Client: The target is an IclR family transcriptional regulator from Nesterenkonia: MANSPTGESLLDRLDRILDAFSAAESLLTAAEIARRTGLPSATAHRLCTAMADRGWLESLPGGYMVGTRLWEMTNRSASTMKLAIRARPYLSDVHAVVGHHVQLGVIDADEVLFIDRLSGRGAPEIHGGVAGRLPLHLSATGMVLLAHAPDDFRDSYRDRCSGALPGQGAPVAEERLEVIRRRGFCAQTGAIESGVTGVAVPIRKRGEGVVAALGVVTDDPDAASRPGPWAQTLLVAARGIQRETRVDRSSH

The starting minibinder is: SSSREAAKKQFIKFLKIQLIMVKYLKEKNIEKYKEAKRYFKKDFDFFKEKFGGDSDEVKELEKIFKEL

Structure prediction before any mutation:
């Protein structure tokens, strides 16, 4: 449901509660939260309790503050957003050259999360919904991420994958993943839609290994038969992105 | 435009949460405090580089951070 409610949603109320906190005023009672947000007192108490139970807030003597779980989620989101911002000009460069869908993905549990996308005119429909998520094995971008994931994750994913939705349960052979690691790219045709090819390359960050993958999705049969030149275009852009993330700021 | 402004607003929320946690950890866990402070500084410097440092909100974050 497209949510433009006539009234305030639960998520809107949670957002207002979080906005009541600042570094200057970091410990608030539920009563203070109610006053600052305009929420009924009973609603503020109930939501603060629920948020504390989930680690989004921490219940302390004298009130609530932002919880460590929320802080950790924020750090991951900030890191992802920095990558997307740094990568955007390079995605634009690739899109200007190839003219097809260009996308940037990160691993999130058993899925690739597409954190940026540029659409191509006349290109095939992109799947994965508004947020842009797919099982790792159904995207060339996801396959690159999977190929560079830890050994125990790959083994576990293979087991979980066998029980997935139709067309998604095929085992991902270690030999296939080794080829991706050796070649430095994945080319995958027909995983979701016949005649549609993904080509993707890894993005590495010093000290962290592969942190993202950059990909193209196209119905151009050249990508299926001759993916190398497509991969080289992506590799040039990936190296640019990696240079942006390697700038070491002194911790003076 | 609208997408850039939305990203800017979301990133500022991240910075506020990070700074709140820096303040909390200073009194609770010195090793995590040092880590949180480093994360905030890196992300705040990035924000100022990409979106500018001239708003009252950014100046307030700067002031608070310098006291931590």
């Amino acid at each position: 449901m497209a949510n433009s409610p006539t009234g305030e949603s639960l998520l809107d109320r949670l957002d207002r509660i979080l906005d009541a906190f600042s570094a200057a005023e970091s410990l608030l009672t539920a009563a203070e939260i109610a006053r600052r947000t305009g929420l009924p007192s009973a609603t503020a108490h109930r939501l603060c309790t629920a948020m504390a139970d989930r680690g989004w807030l921490e219940s302390l003597p004298g009130g609530y503050m932002v919880g460590t779980r929320l802080w950790e989620m924020t750090n991951r989101s900030a890191s992802t957003m920095k990558l997307a911002i740094r990568a955007r000009p390079y995605l634009s460069d690739v899109h200007a050259v190839v003219g097809h869908h260009v996308q940037l993905g990160v691993i999130d549990a058993d899925e690739v999360l597409f954190i940026d996308r540029l659409s191509g005119r006349g290109a095939p429909e992109i799947h994965g919904g508004v947020a842009g998520r797919l099982p790792l094995h159904l995207s060339a971008t996801g396959m690159v991420l999977l190929a560079h994931a830890p050994d125990d994750f790959r083994d576990s994913y293979r087991d979980r994958c066998s029980g997935a939705l139709p067309g998604q349960g095929a085992p991902v052979a270690e030999e296939r993943l080794e080829v991706i690691r050796r070649r430095g790219f994945c080319a995958q045709t027909g995983a979701i839609e016949s005649g549609v090819t993904g080509v993707a390359v890894p993005i590495r960050k010093r000290g962290e290994g592969v942190v993202a993958a950059l990909g193209v999705v196209t119905d151009d049969p050249d990508a299926a038969s001759r993916p190398g030149p497509w991969a080289q275009t992506l590799l040039v852009a990936a190296r640019g992105i990696q240079r942006e993330t390697r700038v070491d700021r002194s911790s003076h | 435009s609208s997408s850039r402004e939305a990203a800017k607003k979301q990133f500022i929320k991240f910075l506020k949460i990070q700074l709140i946690m820096v303040k909390y950890l200073k009194e609770k866990n010195i090793e995590k405090y040092k880590e949180a402070k480093r994360y905030f500084k890196k992300d705040f410097d990035f924000f100022k580089e990409k979106f500018g440092g001239d708003s009252d909100e950014v100046k307030e974050l700067e002031k608070i951070f310098k006291e931590l």

Consultant: All the structures and binding changes here are computed predictions, not observations.

Client: What does K28->R do, in the binder's first helix?

Consultant: It is predicted to be beneficial, and this design becomes the template, the base for further mutations. Neither side chain holds a steady target contact, so the cause is unclear. Elsewhere, binder K13 gains a salt bridge with target D19, and binder I20 meets target S26.

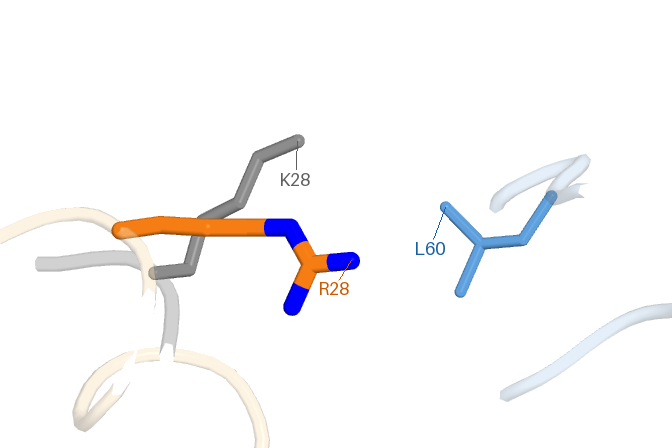
K28->R near target L60, with the old side chain gray, the new one orange and target residues blue. Only one of the repeated predictions is pictured each time, with dashes for its possible hydrogen bonds; the discussion ignores those that don't recur across predictions.

Client: What about I17->M with D43->Y?

Consultant: The pair is predicted to be strongly deleterious, so the template stays. Binder I17 rests against target T74, and D43, in the second helix, forms a salt bridge with target K82. Tyrosine cannot supply that charge, but the mutant has no reliable modelled placement, and neither mutation can be singled out.

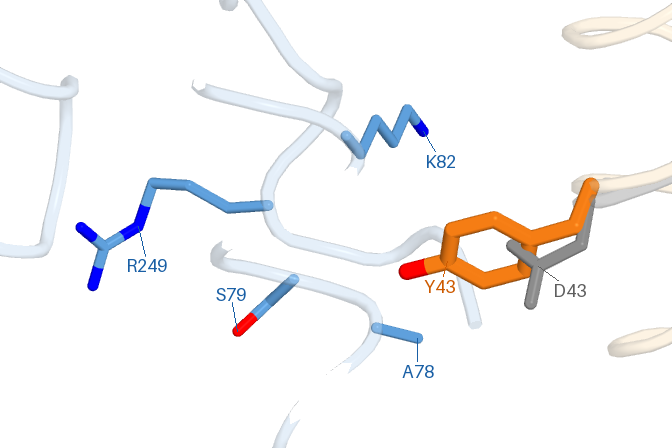
D43->Y with target A78, S79, K82 and R249.

Client: And Y24->K, in the first helix?

Consultant: The modelled interaction gets much stronger, giving a new template. Tyrosine lies against target L60 and M65. Lysine keeps M65 and adds a salt bridge with target E58 and a hydrogen bond to the backbone of target V66. Binder R28 now pairs with E58 too. This strand surface seems to suit a long side chain with a positive tip.

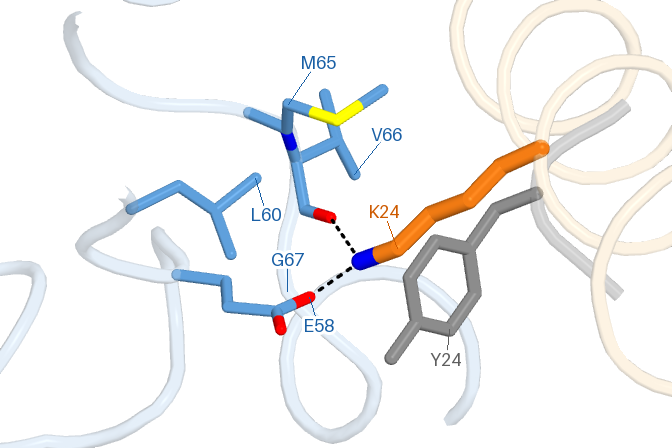
Y24->K with target E58, L60, M65, V66 and G67.

Client: How does the neighbouring K23->F fare?

Consultant: It is predicted to be highly deleterious and is dropped. Lysine both touches target A23 and hydrogen-bonds to its backbone, whereas phenylalanine only touches it. That target loop probably needs a polar partner.

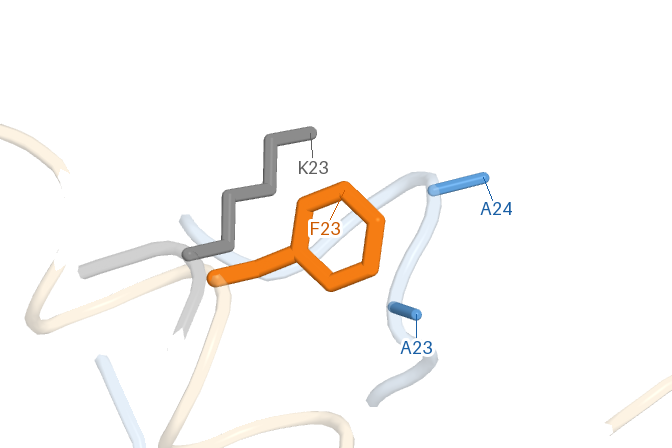
K23->F with target A23 and A24.

Client: What happens with M21->D?

Consultant: The modelled interaction gets much weaker, and the template is unchanged. Methionine, in the first helix, nestles against target V66 and W71. With aspartate, no dependable complex emerges. Burying a charge against these nonpolar residues is a likely cost.

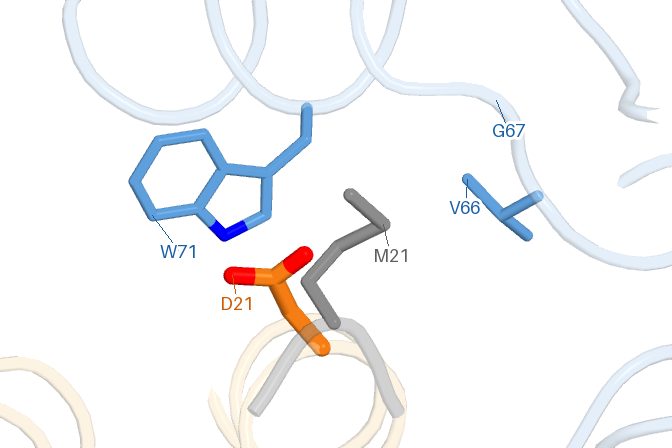
M21->D with target V66, G67 and W71.

Client: What does K24->V do?

Consultant: It is predicted to be deleterious, so lysine stays. Valine still touches target M65 but loses the E58 salt bridge and the V66 backbone bond. The binder's K13 bridge to target D19 and I20 contact with target A23 also go. As with tyrosine, nonpolar contact seems a poor substitute for lysine's polar bonds.

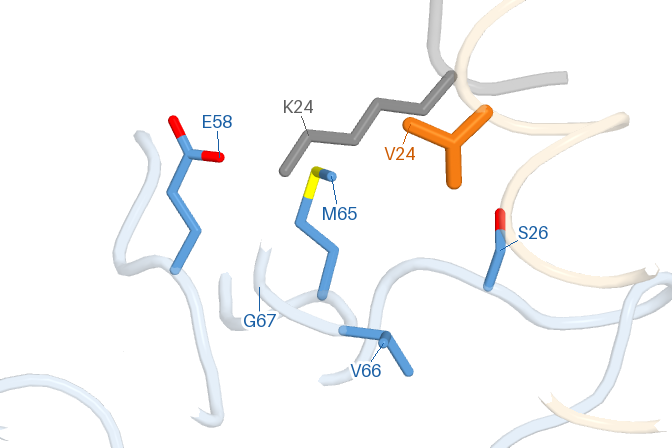
K24->V with target S26, E58, M65, V66 and G67.

Client: And F14->I together with Y39->I?

Consultant: The modelled interaction gets stronger, and both join the template. In the first helix, I14 keeps phenylalanine's contacts with target T74, S77 and A78 but gives up M81. In the second, I39 settles against target N75, where tyrosine only grazes N75 and W71. Smaller branched side chains may fit this helical surface better, though either mutation could be responsible.

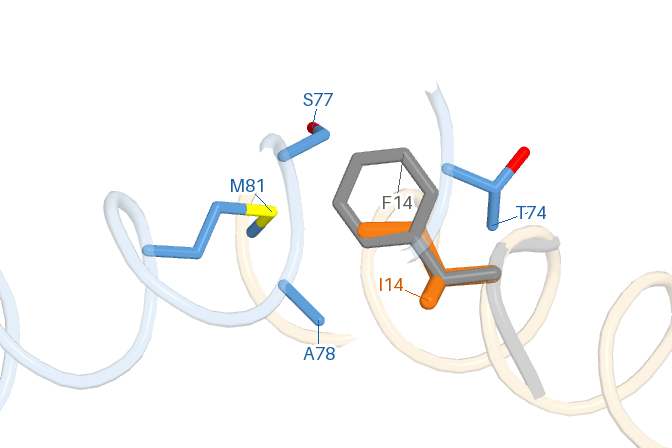
F14->I with target T74, S77, A78 and M81.

Client: What about M21->A with D43->N?

Consultant: Together they are predicted to be deleterious, and neither is kept. Alanine retains target W71 but no longer reaches V66, while asparagine replaces the salt bridge to target K82 with a hydrogen bond. Binder L25 also loses W71, although binder Q18 gains a hydrogen bond to target T74. Less nonpolar contact and a lost charge pair may both contribute.

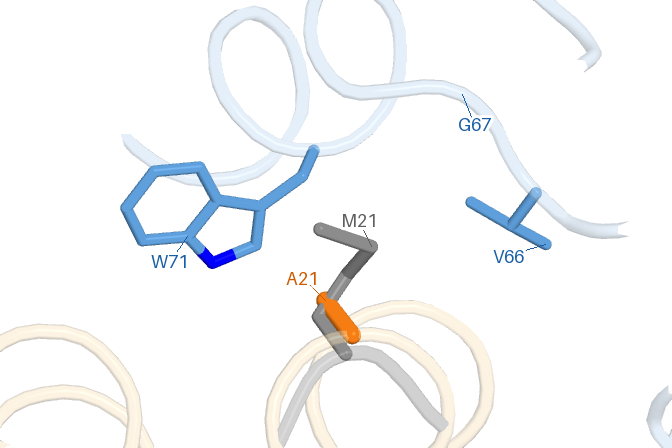
M21->A with target V66, G67 and W71.

Client: Suppose D43->N comes with L25->F instead?

Consultant: That combination is predicted to be neutral, leaving the template as it is. Phenylalanine, in the first helix, leans on target W71 as leucine does, and N43 again hydrogen-bonds to target K82. Binder M21 and E35 pick up target G67 and W71, respectively. The salt bridge appears dispensable here, though the new contacts may be compensating.

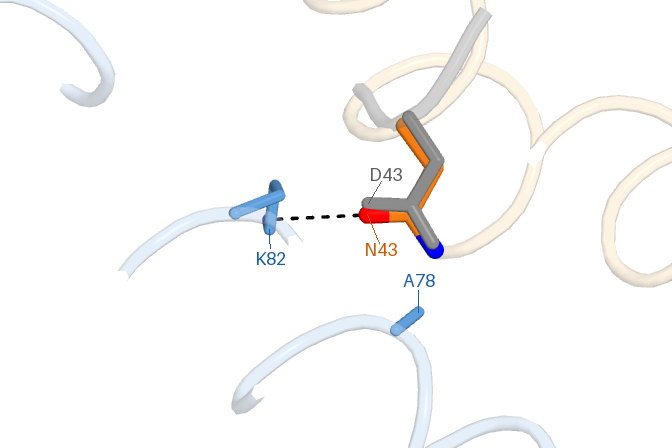
D43->N with target A78 and K82.

Client: And M21->A with L25->M?

Consultant: The modelled interaction is essentially unchanged, so neither is adopted. A21 again touches only target W71, and M25 loses leucine's steady contact with it. Since M21->A and D43->N each appear in a neutral pair, their earlier loss may come from combining them, although the mutations at binder position 25 complicate the comparison.

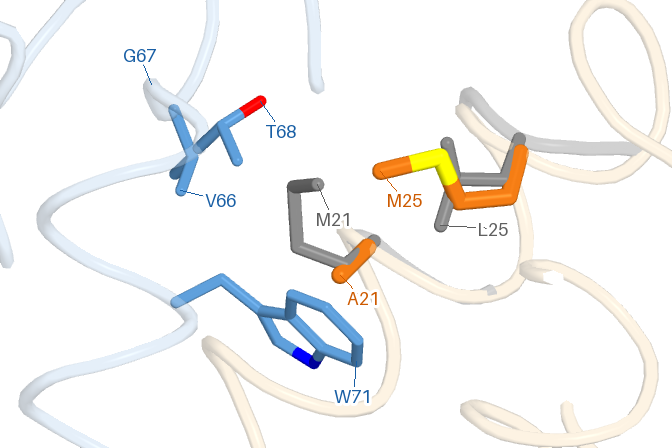
M21->A and L25->M with target V66, G67, T68 and W71.

Client: What does F51->Y do, in the second helix?

Consultant: It is predicted to be neutral, and F51 remains. Phenylalanine sits against target I85, which tyrosine only brushes. Close contact from this position seems to matter little.

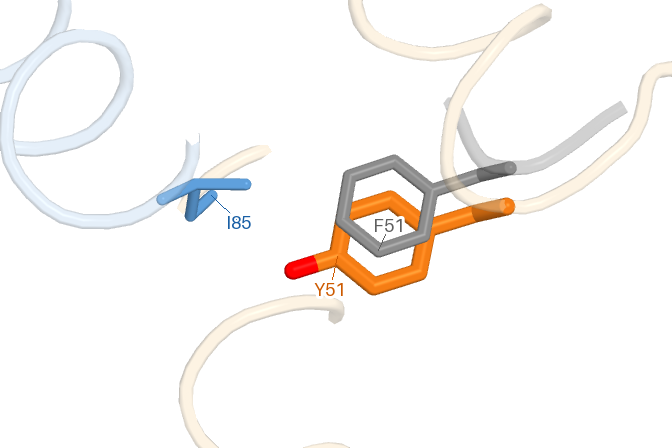
F51->Y with target I85.

Client: How about L25->V?

Consultant: The modelled interaction stays about as strong, and the template keeps leucine. The shorter valine loses target W71, but binder I39 now reaches it, and binder K23 gains a hydrogen bond to the backbone of target A24. With phenylalanine and methionine also tolerated in pairs, this position looks permissive.

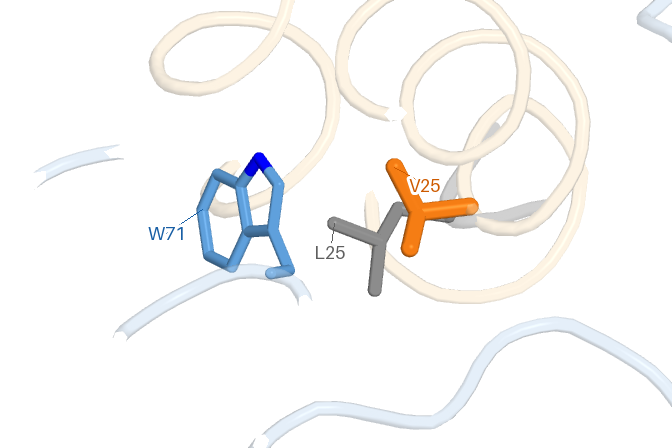
L25->V with target W71.

Client: What comes of A36->E, in the second helix?

Consultant: It is predicted to be strongly deleterious and is not kept. Alanine sits against target W71. Glutamate keeps that contact and adds a hydrogen bond to target N75, while binder I39 loses N75. Crowding a larger, charged group against the tryptophan probably costs more than the new bond returns.

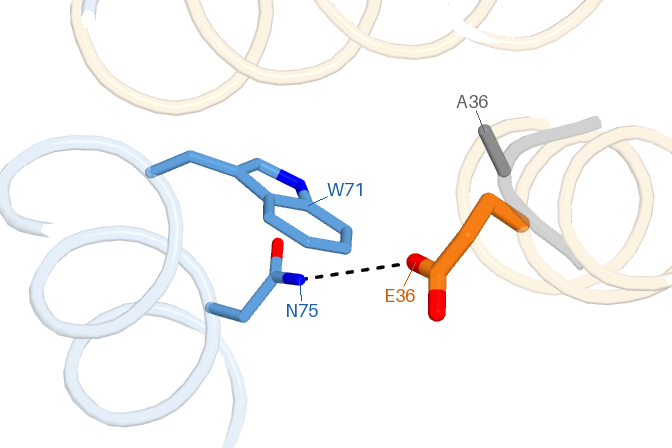
A36->E with target W71 and N75.

Client: And K42->I with I64->L?

Consultant: The predicted effect is neutral, so the template stands. Binder K42, in the second helix, touches target D248 but lies near the like-charged target K82. Isoleucine removes both that repulsion and the D248 contact. In the third helix, leucine only skims target A23 and A24, loosening I64's contact with A23. These effects may cancel, or each may be small.

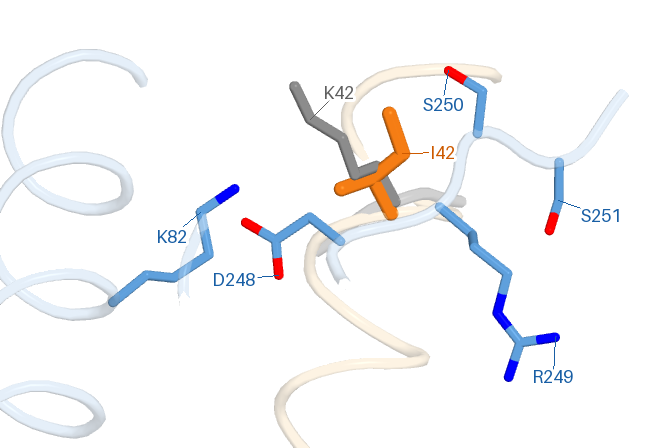
K42->I with target K82, D248, R249, S250 and S251.

Client: What about F46->M, also in the second helix?

Consultant: The modelled interaction becomes far weaker, so phenylalanine stays. Both side chains contact target K82, I85 and R86, which leaves the drop unexplained. Binder I39 loses target N75, but that also happens in the preceding neutral round. Perhaps a broad, rigid ring fills this spot better than a flexible chain.

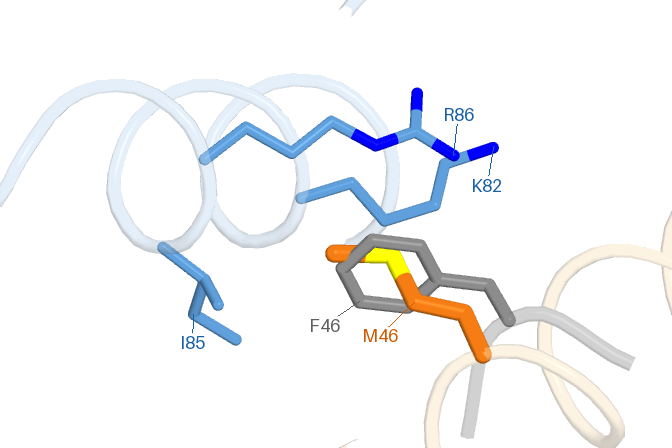
F46->M with target K82, I85 and R86.

Client: What does A7->R do, early in the first helix?

Consultant: It is predicted to be neutral and is left out. Alanine hardly reaches target M81. Arginine forms a salt bridge with target D116 but also approaches the positive target R88, so attraction and repulsion may offset each other. Binder I39 again loses target N75.

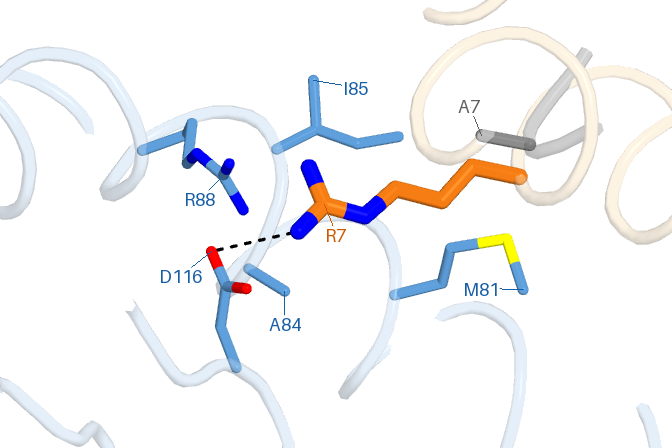
A7->R with target M81, A84, I85, R88 and D116.

Client: Which design comes out best overall?

Consultant: The template carrying K28->R, Y24->K, F14->I and Y39->I. Its modelled interaction is much stronger than the starting design's, and its interface is predicted with confidence. Its sequence is: SSSREAAKKQFIKILKIQLIMVKKLKERNIEKYKEAKRIFKKDFDFFKEKFGGDSDEVKELEKIFKEL

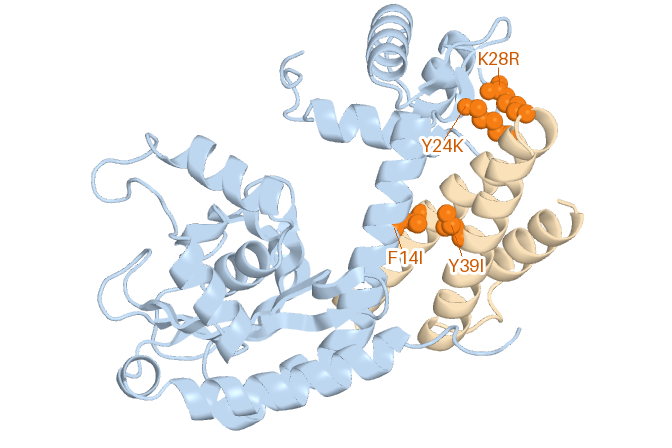
The whole final complex, with the target pale blue, the binder pale orange and the side chains that differ from the start as orange spheres.

Client: So what does this target want from a binder?

Consultant: The predictions favor lysine at binder position 24, reaching target E58 and the V66 backbone, with R28 sharing E58. They also favor a hydrogen-bond donor at binder 23 for the target A23 backbone.

Beside target W71, they prefer uncharged side chains: methionine at binder 21, where alanine is tolerated in one pairing, and a small alanine at 36. Along target T74 to A78, isoleucines at binder 14 and 39 are favored as a pair. Against target K82, I85 and R86, the preference is phenylalanine at binder 46, with aspartate or possibly asparagine at 43 facing K82. Binder positions 7, 25, 42, 51 and 64 tolerate the changes tried.

The predictions argue against acidic residues at binder 21 or 36, phenylalanine at 23, tyrosine or valine at 24, methionine at 46, and the pairs I17->M with D43->Y and M21->A with D43->N. A new polar bond seems to help only when its surroundings also suit the side chain that makes it.